A nanobody against a bacterial carrier domain

The surface that this nanobody covers belongs to a carrier domain-containing protein from Alphaproteobacteria. It consists mainly of a helix face, rich in small and hydrophobic side chains, and neighboring loops in which aspartates lie among nonpolar residues.

Target sequence: MVGDGIDVETAVRGVLGDVLGLGDARTAALEPGTPLFGAMPELDSMAVAGLLTELEDRLGIIIDDDEVDGELLESFGALVAFAKAKVAKAA

Starting nanobody sequence: QLQLVESGGGLVQAGGSMRLSCAASGSLIGYVVGWHRQAPGKQRELVAAIFLKLESYDDSVKGRFTISRDNTKNTVYLQMNSLKVEDTAVYYCARAHRSSPSELYWGQGTQVTVSS

A model of the two together, with the target as the first chain:
Amino acid sequence: MVGDGIDVETAVRGVLGDVLGLGDARTAALEPGTPLFGAMPELDSMAVAGLLTELEDRLGIIIDDDEVDGELLESFGALVAFAKAKVAKAA
Amino acid sequence: QLQLVESGGGLVQAGGSMRLSCAASGSLIGYVVGWHRQAPGKQRELVAAIFLKLESYDDSVKGRFTISRDNTKNTVYLQMNSLKVEDTAVYYCARAHRSSPSELYWGQGTQVTVSS
């Protein structure tokens, strides 16, 4: 059972911090408008693969290859919204 | 067993262009594929990577290098334009499945030498 909204955003924030090695301050500073892929040098194409795998593991979801594009990685908010939708479908 | 074969390296004048190829013995669909380079006395570094529709580049090569993939040929390319002497290195192709992104399989490498 997945908590409503709060667990998903917290999980996504944690995954980004862990995968990218951001540290506590930078992880806490993530906001819905924070741009991700193309804006963060830590988030290269290899890091995206690790991010998606870790999201699947922590949230119990499956992310299909055809769902992965620049839209879901555009911003922190976009990634959280995507993850919330996937968690809702898995329930 | 997977094989990755790099080709296209050699000697080129500064300002010139070169295209490297990485031919895989099996499908690259679902894999992260990257070009890495190792200059004398330096650590191997990621230069460019491609995963699905997403490309990424080290800042030192942005705007000059382009990574691309032809899934029908199981081949990944690195187009290198406006080459500089500091681009001189052995270039390695590597791949990893998205589920195990730290488990890289490496090619043998191809030498790129940029002369002034």
């Amino acid at each position: 059972m997945v908590g409503d909204g709060i667990d998903v955003e917290t999980a996504v924030r944690g995954v980004l911090g862990d995968v990218l090695g951001l540290g506590d301050a930078r992880t806490a500073a993530l906001e819905p408008g924070t741009p991700l892929f193309g804006a963060m040098p830590e988030l290269d194409s290899m890091a995206v693969a690790g991010l998606l795998t870790e999201l699947e593991d922590r949230l119990g979801i499956i992310i299909d290859d055809d769902e992965v594009d620049g839209e879901l990685l555009e911003s922190f908010g976009a990634l959280v919204a995507f993850a919330k939708a996937k968690v809702a479908k898995a329930a | 067993q997977l094989q990755l074969v790099e080709s296209g390296g050699g000697l080129v004048q500064a300002g010139g262009s070169m295209r490297l190829s990485c031919a895989a013995s099996g499908s690259l669909i679902g894999y992260v594929v990257g070009w890495h380079r190792q200059a004398p006395g330096k650590q191997r570094e990621l230069v460019a990577a491609i995963f699905l529709k997403l490309e990424s580049y080290d800042d030192s090569v942005k705007g000059r290098f382009t990574i691309s993939r032809d899934n029908t040929k199981n081949t990944v390319y690195l187009q290198m334009n406006s080459l500089k002497v500091e681009d001189t290195a052995v270039y390695y192709c590597a791949r990893a499945h998205r589920s195990s992104p730290s488990e890289l399989y490496w090619g043998q490498g191809t030498q790129v030498t940029v002369s002034s």

Residues are numbered sequentially along each chain, not by an antibody scheme. Every structure and outcome here reflects a computed view of the interface, not a laboratory measurement.

At the start, the binder's CDR2 lays F51, L54 and S56 against the region around target S45 and V48, while its L52 meets target D65 and V68. Binder V32 and L46 rest on target M46. From CDR3, P101 covers target G50 and R98 reaches target E56 and D65. This design is the first lead, and each round makes a change to the current lead.

Round 1 changes S to N at position 56, in CDR2, and as a result predicted affinity is lost. The serine sits against target D44 and S45 and hydrogen-bonds to S45 through both side chain and backbone. Asparagine keeps the side-chain bonds but loses the packing and the backbone bond, and binder A49 and L54 lose their backbone bonds to S45 too. The longer side chain probably pushes this stretch away from the target. Serine stays.

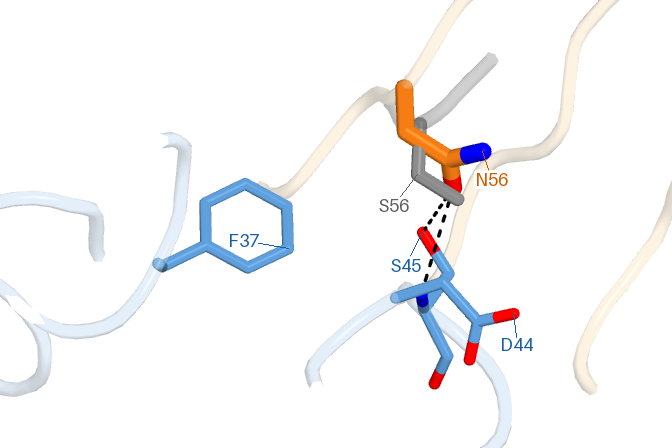
S to N at binder position 56, with the old side chain in gray, the new one in orange, and target F37, D44 and S45 in blue. Only one of the repeated predictions is pictured each time, with dashes for its possible hydrogen bonds; the text goes by what most predictions agree on, which may be fewer bonds.

In round 2 the binder is altered by F to L at position 51, in CDR2. Its modelled grip is greatly loosened. The phenylalanine lies on target S45, V48 and A49, whereas with leucine the binder cannot be placed reliably. In this lead, the ring may supply contact that the rest of the interface cannot spare.

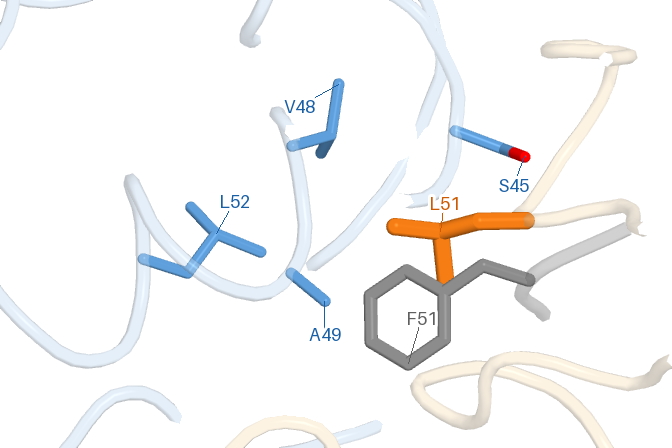
F to L at binder position 51, with target S45, V48, A49 and L52.

Round 3 tests F to W at position 51, and the computed verdict is neutral. Tryptophan keeps target V48 and A49, gives up S45, and reaches target L52 and V68. There appears to be room for a larger ring but no net reward for it, so the lead keeps phenylalanine.

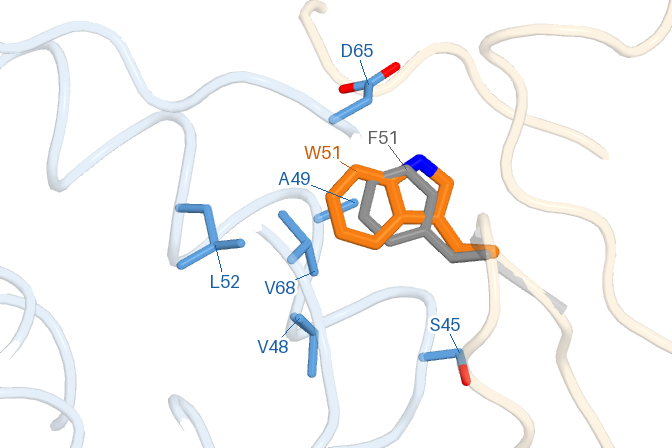
F to W at binder position 51, with target S45, V48, A49, L52, D65 and V68.

Round 4 brings L to K at position 104, in CDR3. Relative to the current lead, this is predicted to disfavor complex formation strongly. The leucine only grazes target M46, yet lysine leaves no dependable model of the complex. So light a contact explains little, though a charge may be unwelcome beside the methionine.

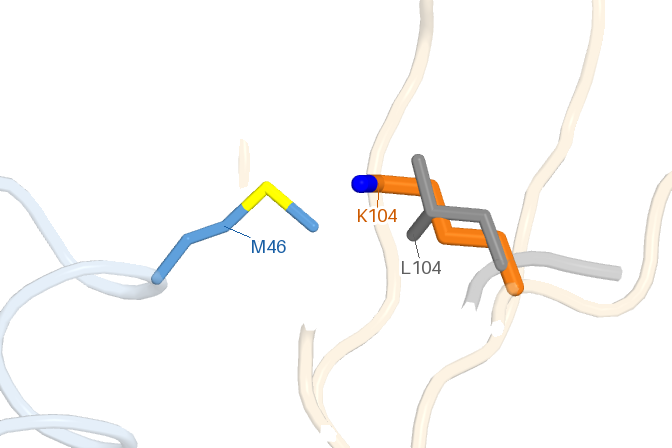
L to K at binder position 104, with target M46.

As a result of L to M at position 52, in CDR2, predicted affinity falls in round 5. The binder's leucine leans on target D65 and V68, and with methionine the binding arrangement becomes uncertain. A compact, branched side chain may fit this loop better than a long, flexible one.

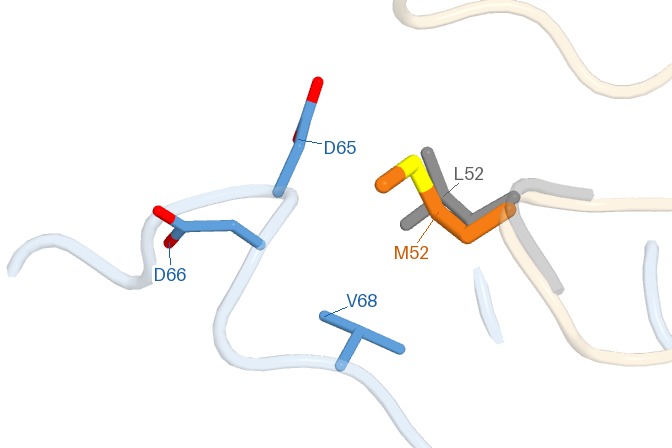
L to M at binder position 52, with target D65, D66 and V68.

Round 6 alters the binder by F to S at position 51, and its predicted hold becomes much weaker. No convincing complex replaces the one in which the ring covers target S45, V48 and A49. Serine is presumably too small and polar for this largely hydrophobic patch.

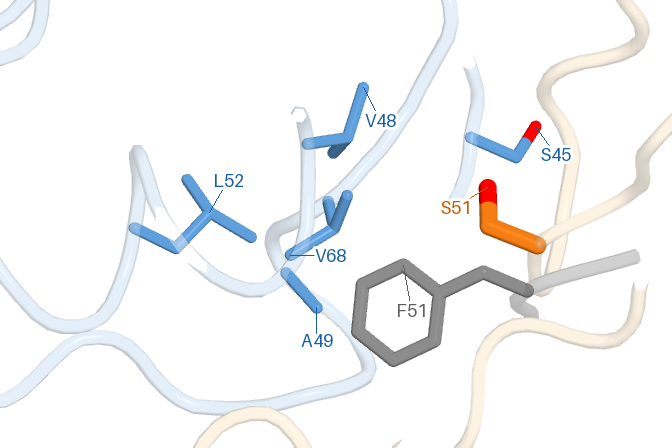
F to S at binder position 51, with target S45, V48, A49, L52 and V68.

Round 7 tries L to Y at position 52. The computed verdict is a loss. Leucine's fit against target D65 and V68 gives way to a poorly defined complex, which suggests that a long aromatic side chain is the wrong shape here. The starting design remains the lead.

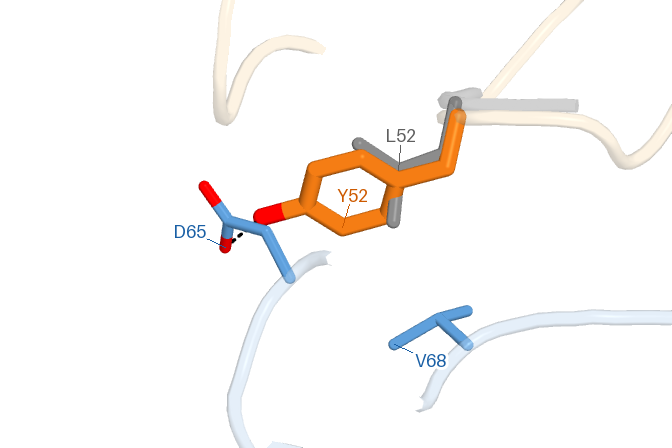
L to Y at binder position 52, with target D65 and V68.

In round 8, G to S at position 30, in CDR1, is predicted to favor complex formation relative to the current lead. Both residues merely brush target D65, and binder R98 loses its contact with target L52, so the contacts do not explain the gain. Serine may steady the loop, since its backbone has less freedom than glycine's. The change is carried forward.

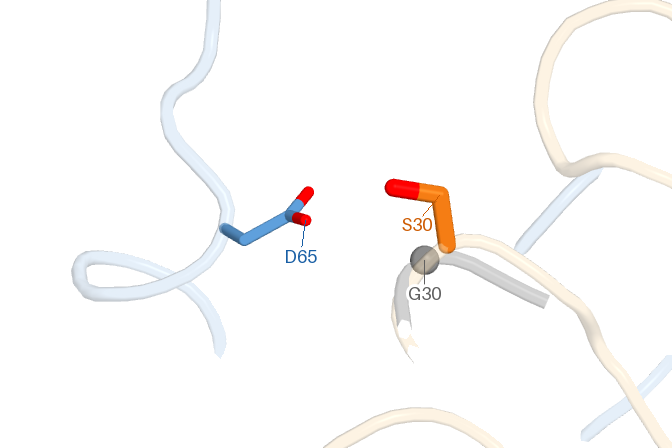
G to S at binder position 30, with target D65.

Round 9 changes R to Y at position 98, in CDR3, and much predicted affinity is lost. The arginine forms salt bridges with target E56 and D65 and hydrogen-bonds to the backbone of target I63, while its own backbone bonds to target T53. With tyrosine the binder finds no well-defined seat, plausibly because a neutral ring cannot pair with these acids as a cation does.

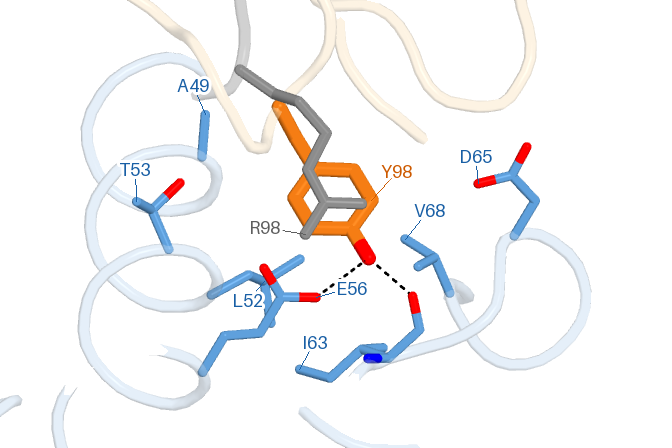
R to Y at binder position 98, with target residues including T53, E56, I63 and D65.

In round 10 the binder is altered by R to K at position 98, and its modelled grip is loosened. Lysine retains the salt bridge to target D65 and the backbone bond to T53, but not the links to E56 and I63. Binder F51 also parts from target L52. Charge alone seems insufficient, as arginine's broad guanidinium group can engage more partners at once. Arginine stays.

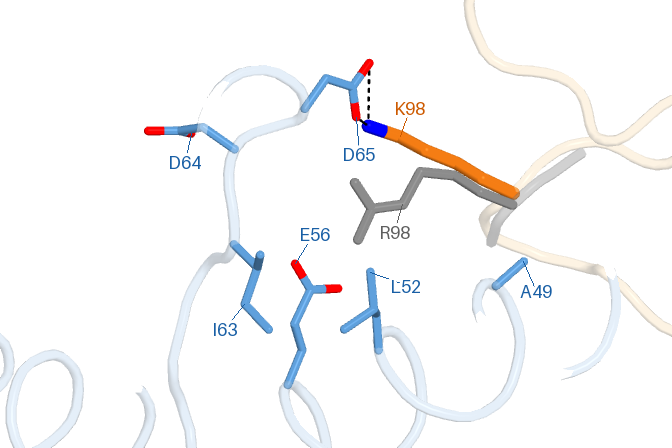
R to K at binder position 98, with target residues including E56, I63, D64 and D65.

Round 11 examines E to I at position 55, in CDR2, and the computed verdict is a gain. Either side chain makes only glancing contact with target F37 and S45, so no new interaction accounts for it. Removing a negative charge near an acidic target may help, and isoleucine may support the local fold. I55 joins S30 in the lead.

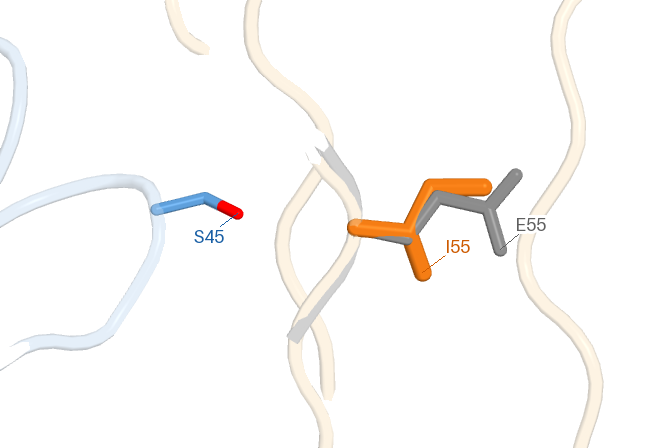
E to I at binder position 55, with target S45.

Relative to the current lead, round 12's S to R at position 99, in CDR3, is expected to leave complex formation about the same. The serine hardly reaches target T53. Arginine adds a salt bridge to target E56 and a hydrogen bond to the backbone of I63, but binder V32 lets go of target A49 and binder P101 of target T53. These effects may cancel, and the change is not kept.

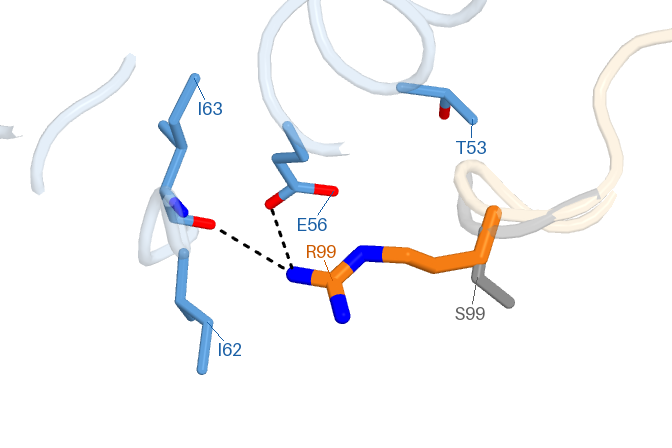
S to R at binder position 99, with target T53, E56, I62 and I63.

As a result of V to Y at position 32, in CDR1, predicted affinity drops sharply in round 13. Valine touches target M46 and A49, but tyrosine touches only M46, and binder L46 loses its own contact with that methionine. A new hydrogen bond from binder K53 to the backbone of target D66 does not compensate. The ring is probably too bulky to lie this close to the helix.

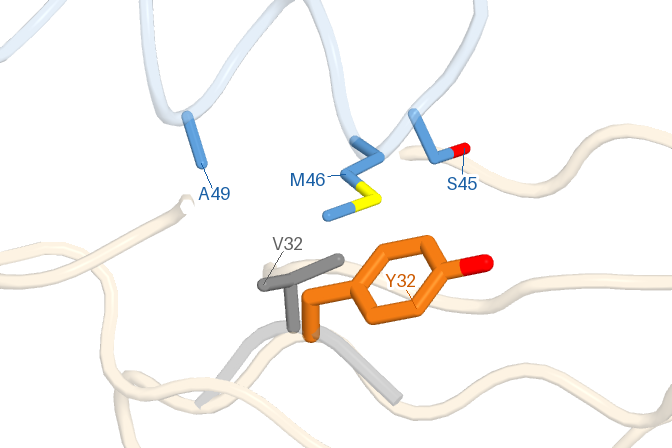
V to Y at binder position 32, with target S45, M46 and A49.

Round 14 alters the binder, which now carries S30 and I55, by F to L at position 51. Its predicted grip is tightened. Leucine keeps target V48 and A49 while giving up the ring's contacts with target S45 and L52, which offers no obvious reason for a gain. The same change fares very badly in round 2, so the intervening changes appear to alter what this position needs, perhaps by steadying the loops. L51 enters the lead.

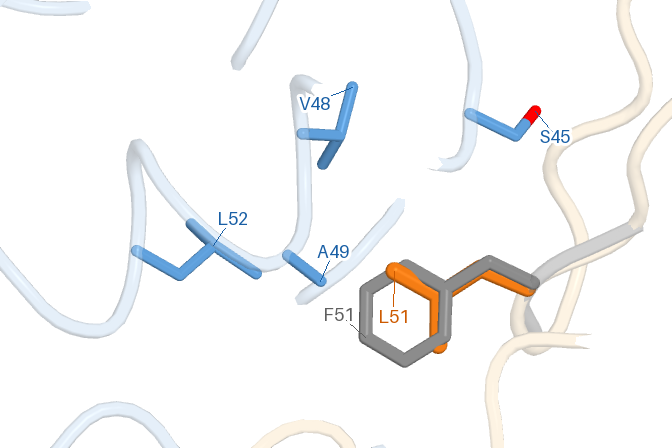
F to L at binder position 51, with target S45, V48, A49 and L52.

Round 15 tests S to R at position 100, in CDR3. The computed verdict is a heavy loss. The serine has no consistent partner on the target, yet with arginine the complex cannot be modelled with confidence. The contacts give no cause, although a large side chain might disturb the loop that presents binder R98 and P101.

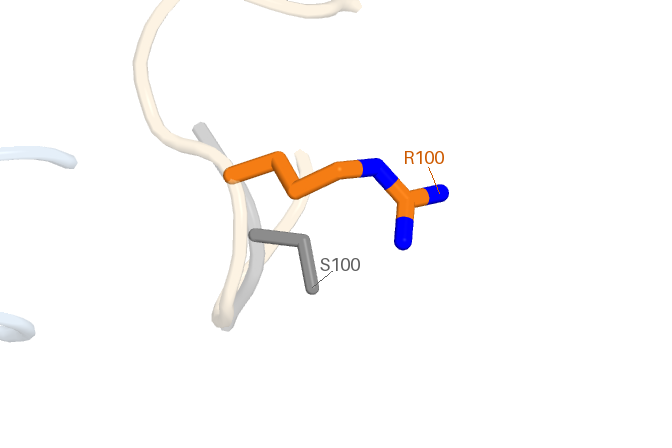
S to R at binder position 100, with no target residue near enough to be drawn.

In round 16, L to H at position 52 is predicted to disfavor the complex relative to the current lead. Histidine preserves the packing against target D65 and V68 and adds a hydrogen bond to D65, while binder L51 gains target V68. However, binder L46, A49 and S56 lose their packing against target D44, S45 and F37, respectively. The local gain seems to cost fit elsewhere, and leucine stays.

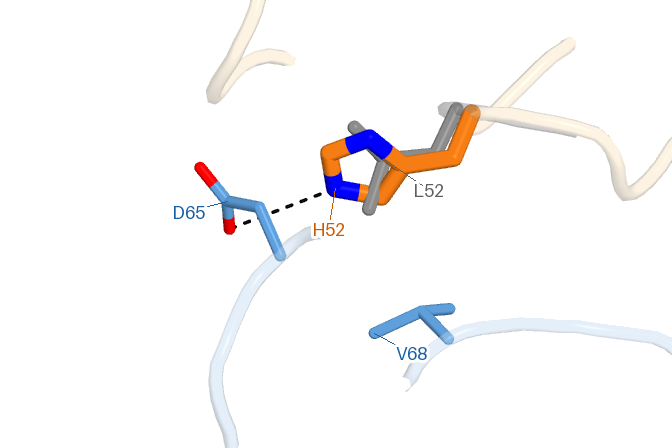
L to H at binder position 52, with target D65 and V68.

Round 17 changes I to T at position 55, with the result that predicted affinity falls steeply. Threonine skims target F37 and S45 just as isoleucine does, so the contacts are again uninformative. Because threonine is also uncharged and beta-branched, isoleucine's advantage here, and over glutamate, may lie in its hydrophobic bulk.

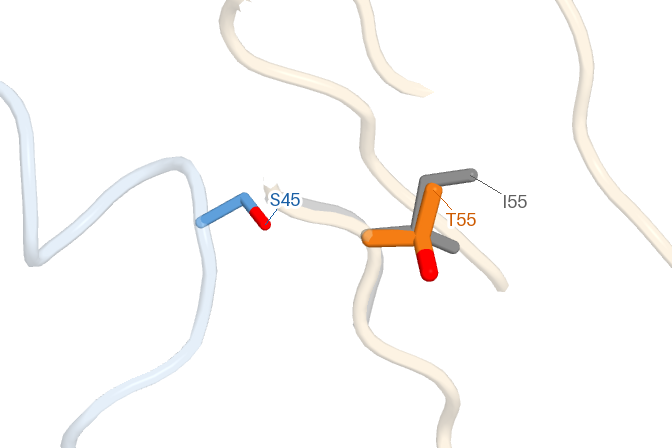
I to T at binder position 55, with target S45.

In round 18 the binder is altered by P to L at position 101, in CDR3, and its modelled hold is greatly weakened. Proline nestles against target A49, G50 and T53, whereas leucine reaches only A49. Binder L46 also loses its packing with target M46, and binder A49 with target S45. The compact, rigid ring likely suits the shallow spot that glycine leaves on the helix.

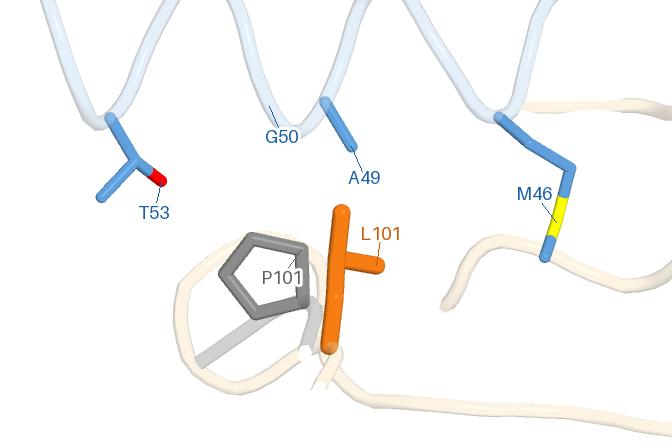
P to L at binder position 101, with target M46, A49, G50 and T53.

Round 19 tries L to F at position 54, in CDR2, and the computed verdict is a loss. Phenylalanine keeps target F37, V48 and V68 and the backbone bond to S45, and trades D69 for L73. Binder L46, A49 and S56 lose the same packing as in round 16, suggesting that the larger ring fits only by displacing its neighbors. Leucine stays.

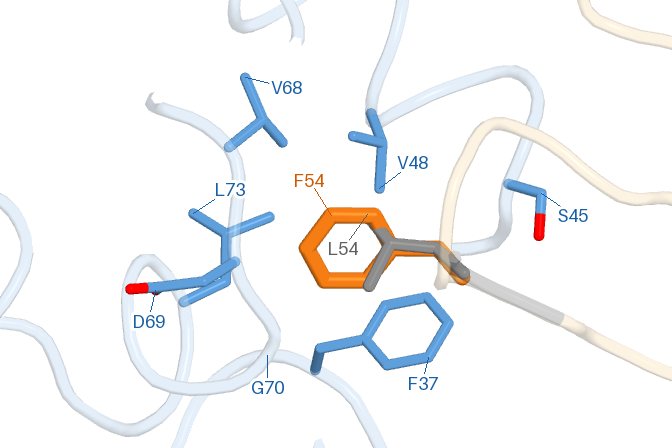
L to F at binder position 54, with target residues including F37, V48, V68, D69 and L73.

The best design overall is the lead from round 14, which combines G to S at position 30, F to L at position 51 and E to I at position 55. It is predicted to bind far better than the starting design. Its interface is modelled with confidence and includes a hydrogen bond from binder S30 to target D65.

Final nanobody sequence: QLQLVESGGGLVQAGGSMRLSCAASGSLISYVVGWHRQAPGKQRELVAAILLKLISYDDSVKGRFTISRDNTKNTVYLQMNSLKVEDTAVYYCARAHRSSPSELYWGQGTQVTVSS

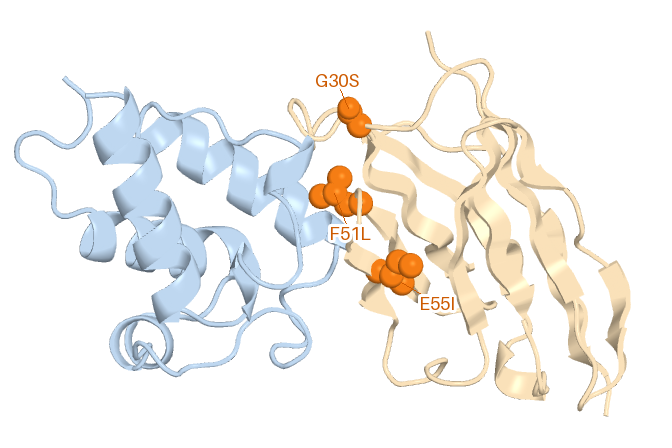
The final complex, with the target in pale blue, the binder in pale orange, and the side chains that differ from the start as orange spheres.

Against this target, the predictions favor a binder with medium-sized aliphatic side chains in CDR2. Leucines at positions 51, 52 and 54 cover the patch formed by target F37, V48, A49 and V68, with hydrophobic isoleucine alongside at position 55. Leucine at 51 is favored only in the design that already has S30 and I55, while the starting design does better with an aromatic ring there. The polar anchors are a small serine at position 56, bonded to target S45, and arginine at position 98, paired with target D65 and the backbone of I63. Serine is preferred to glycine at position 30. Along the target helix, the predictions favor compact V32 and P101, with binder L46 and L104 beside target M46.

They disfavor extra bulk at binder positions 32, 54, 56 and 101, serine at 51, threonine or glutamate at 55, and every replacement tried at 52 and 98. Although the target is acidic, added positive charge brings no predicted benefit at position 99 and a large penalty at 100 and 104. A new hydrogen bond or salt bridge appears to be worth little here when the surrounding packing is lost to make it.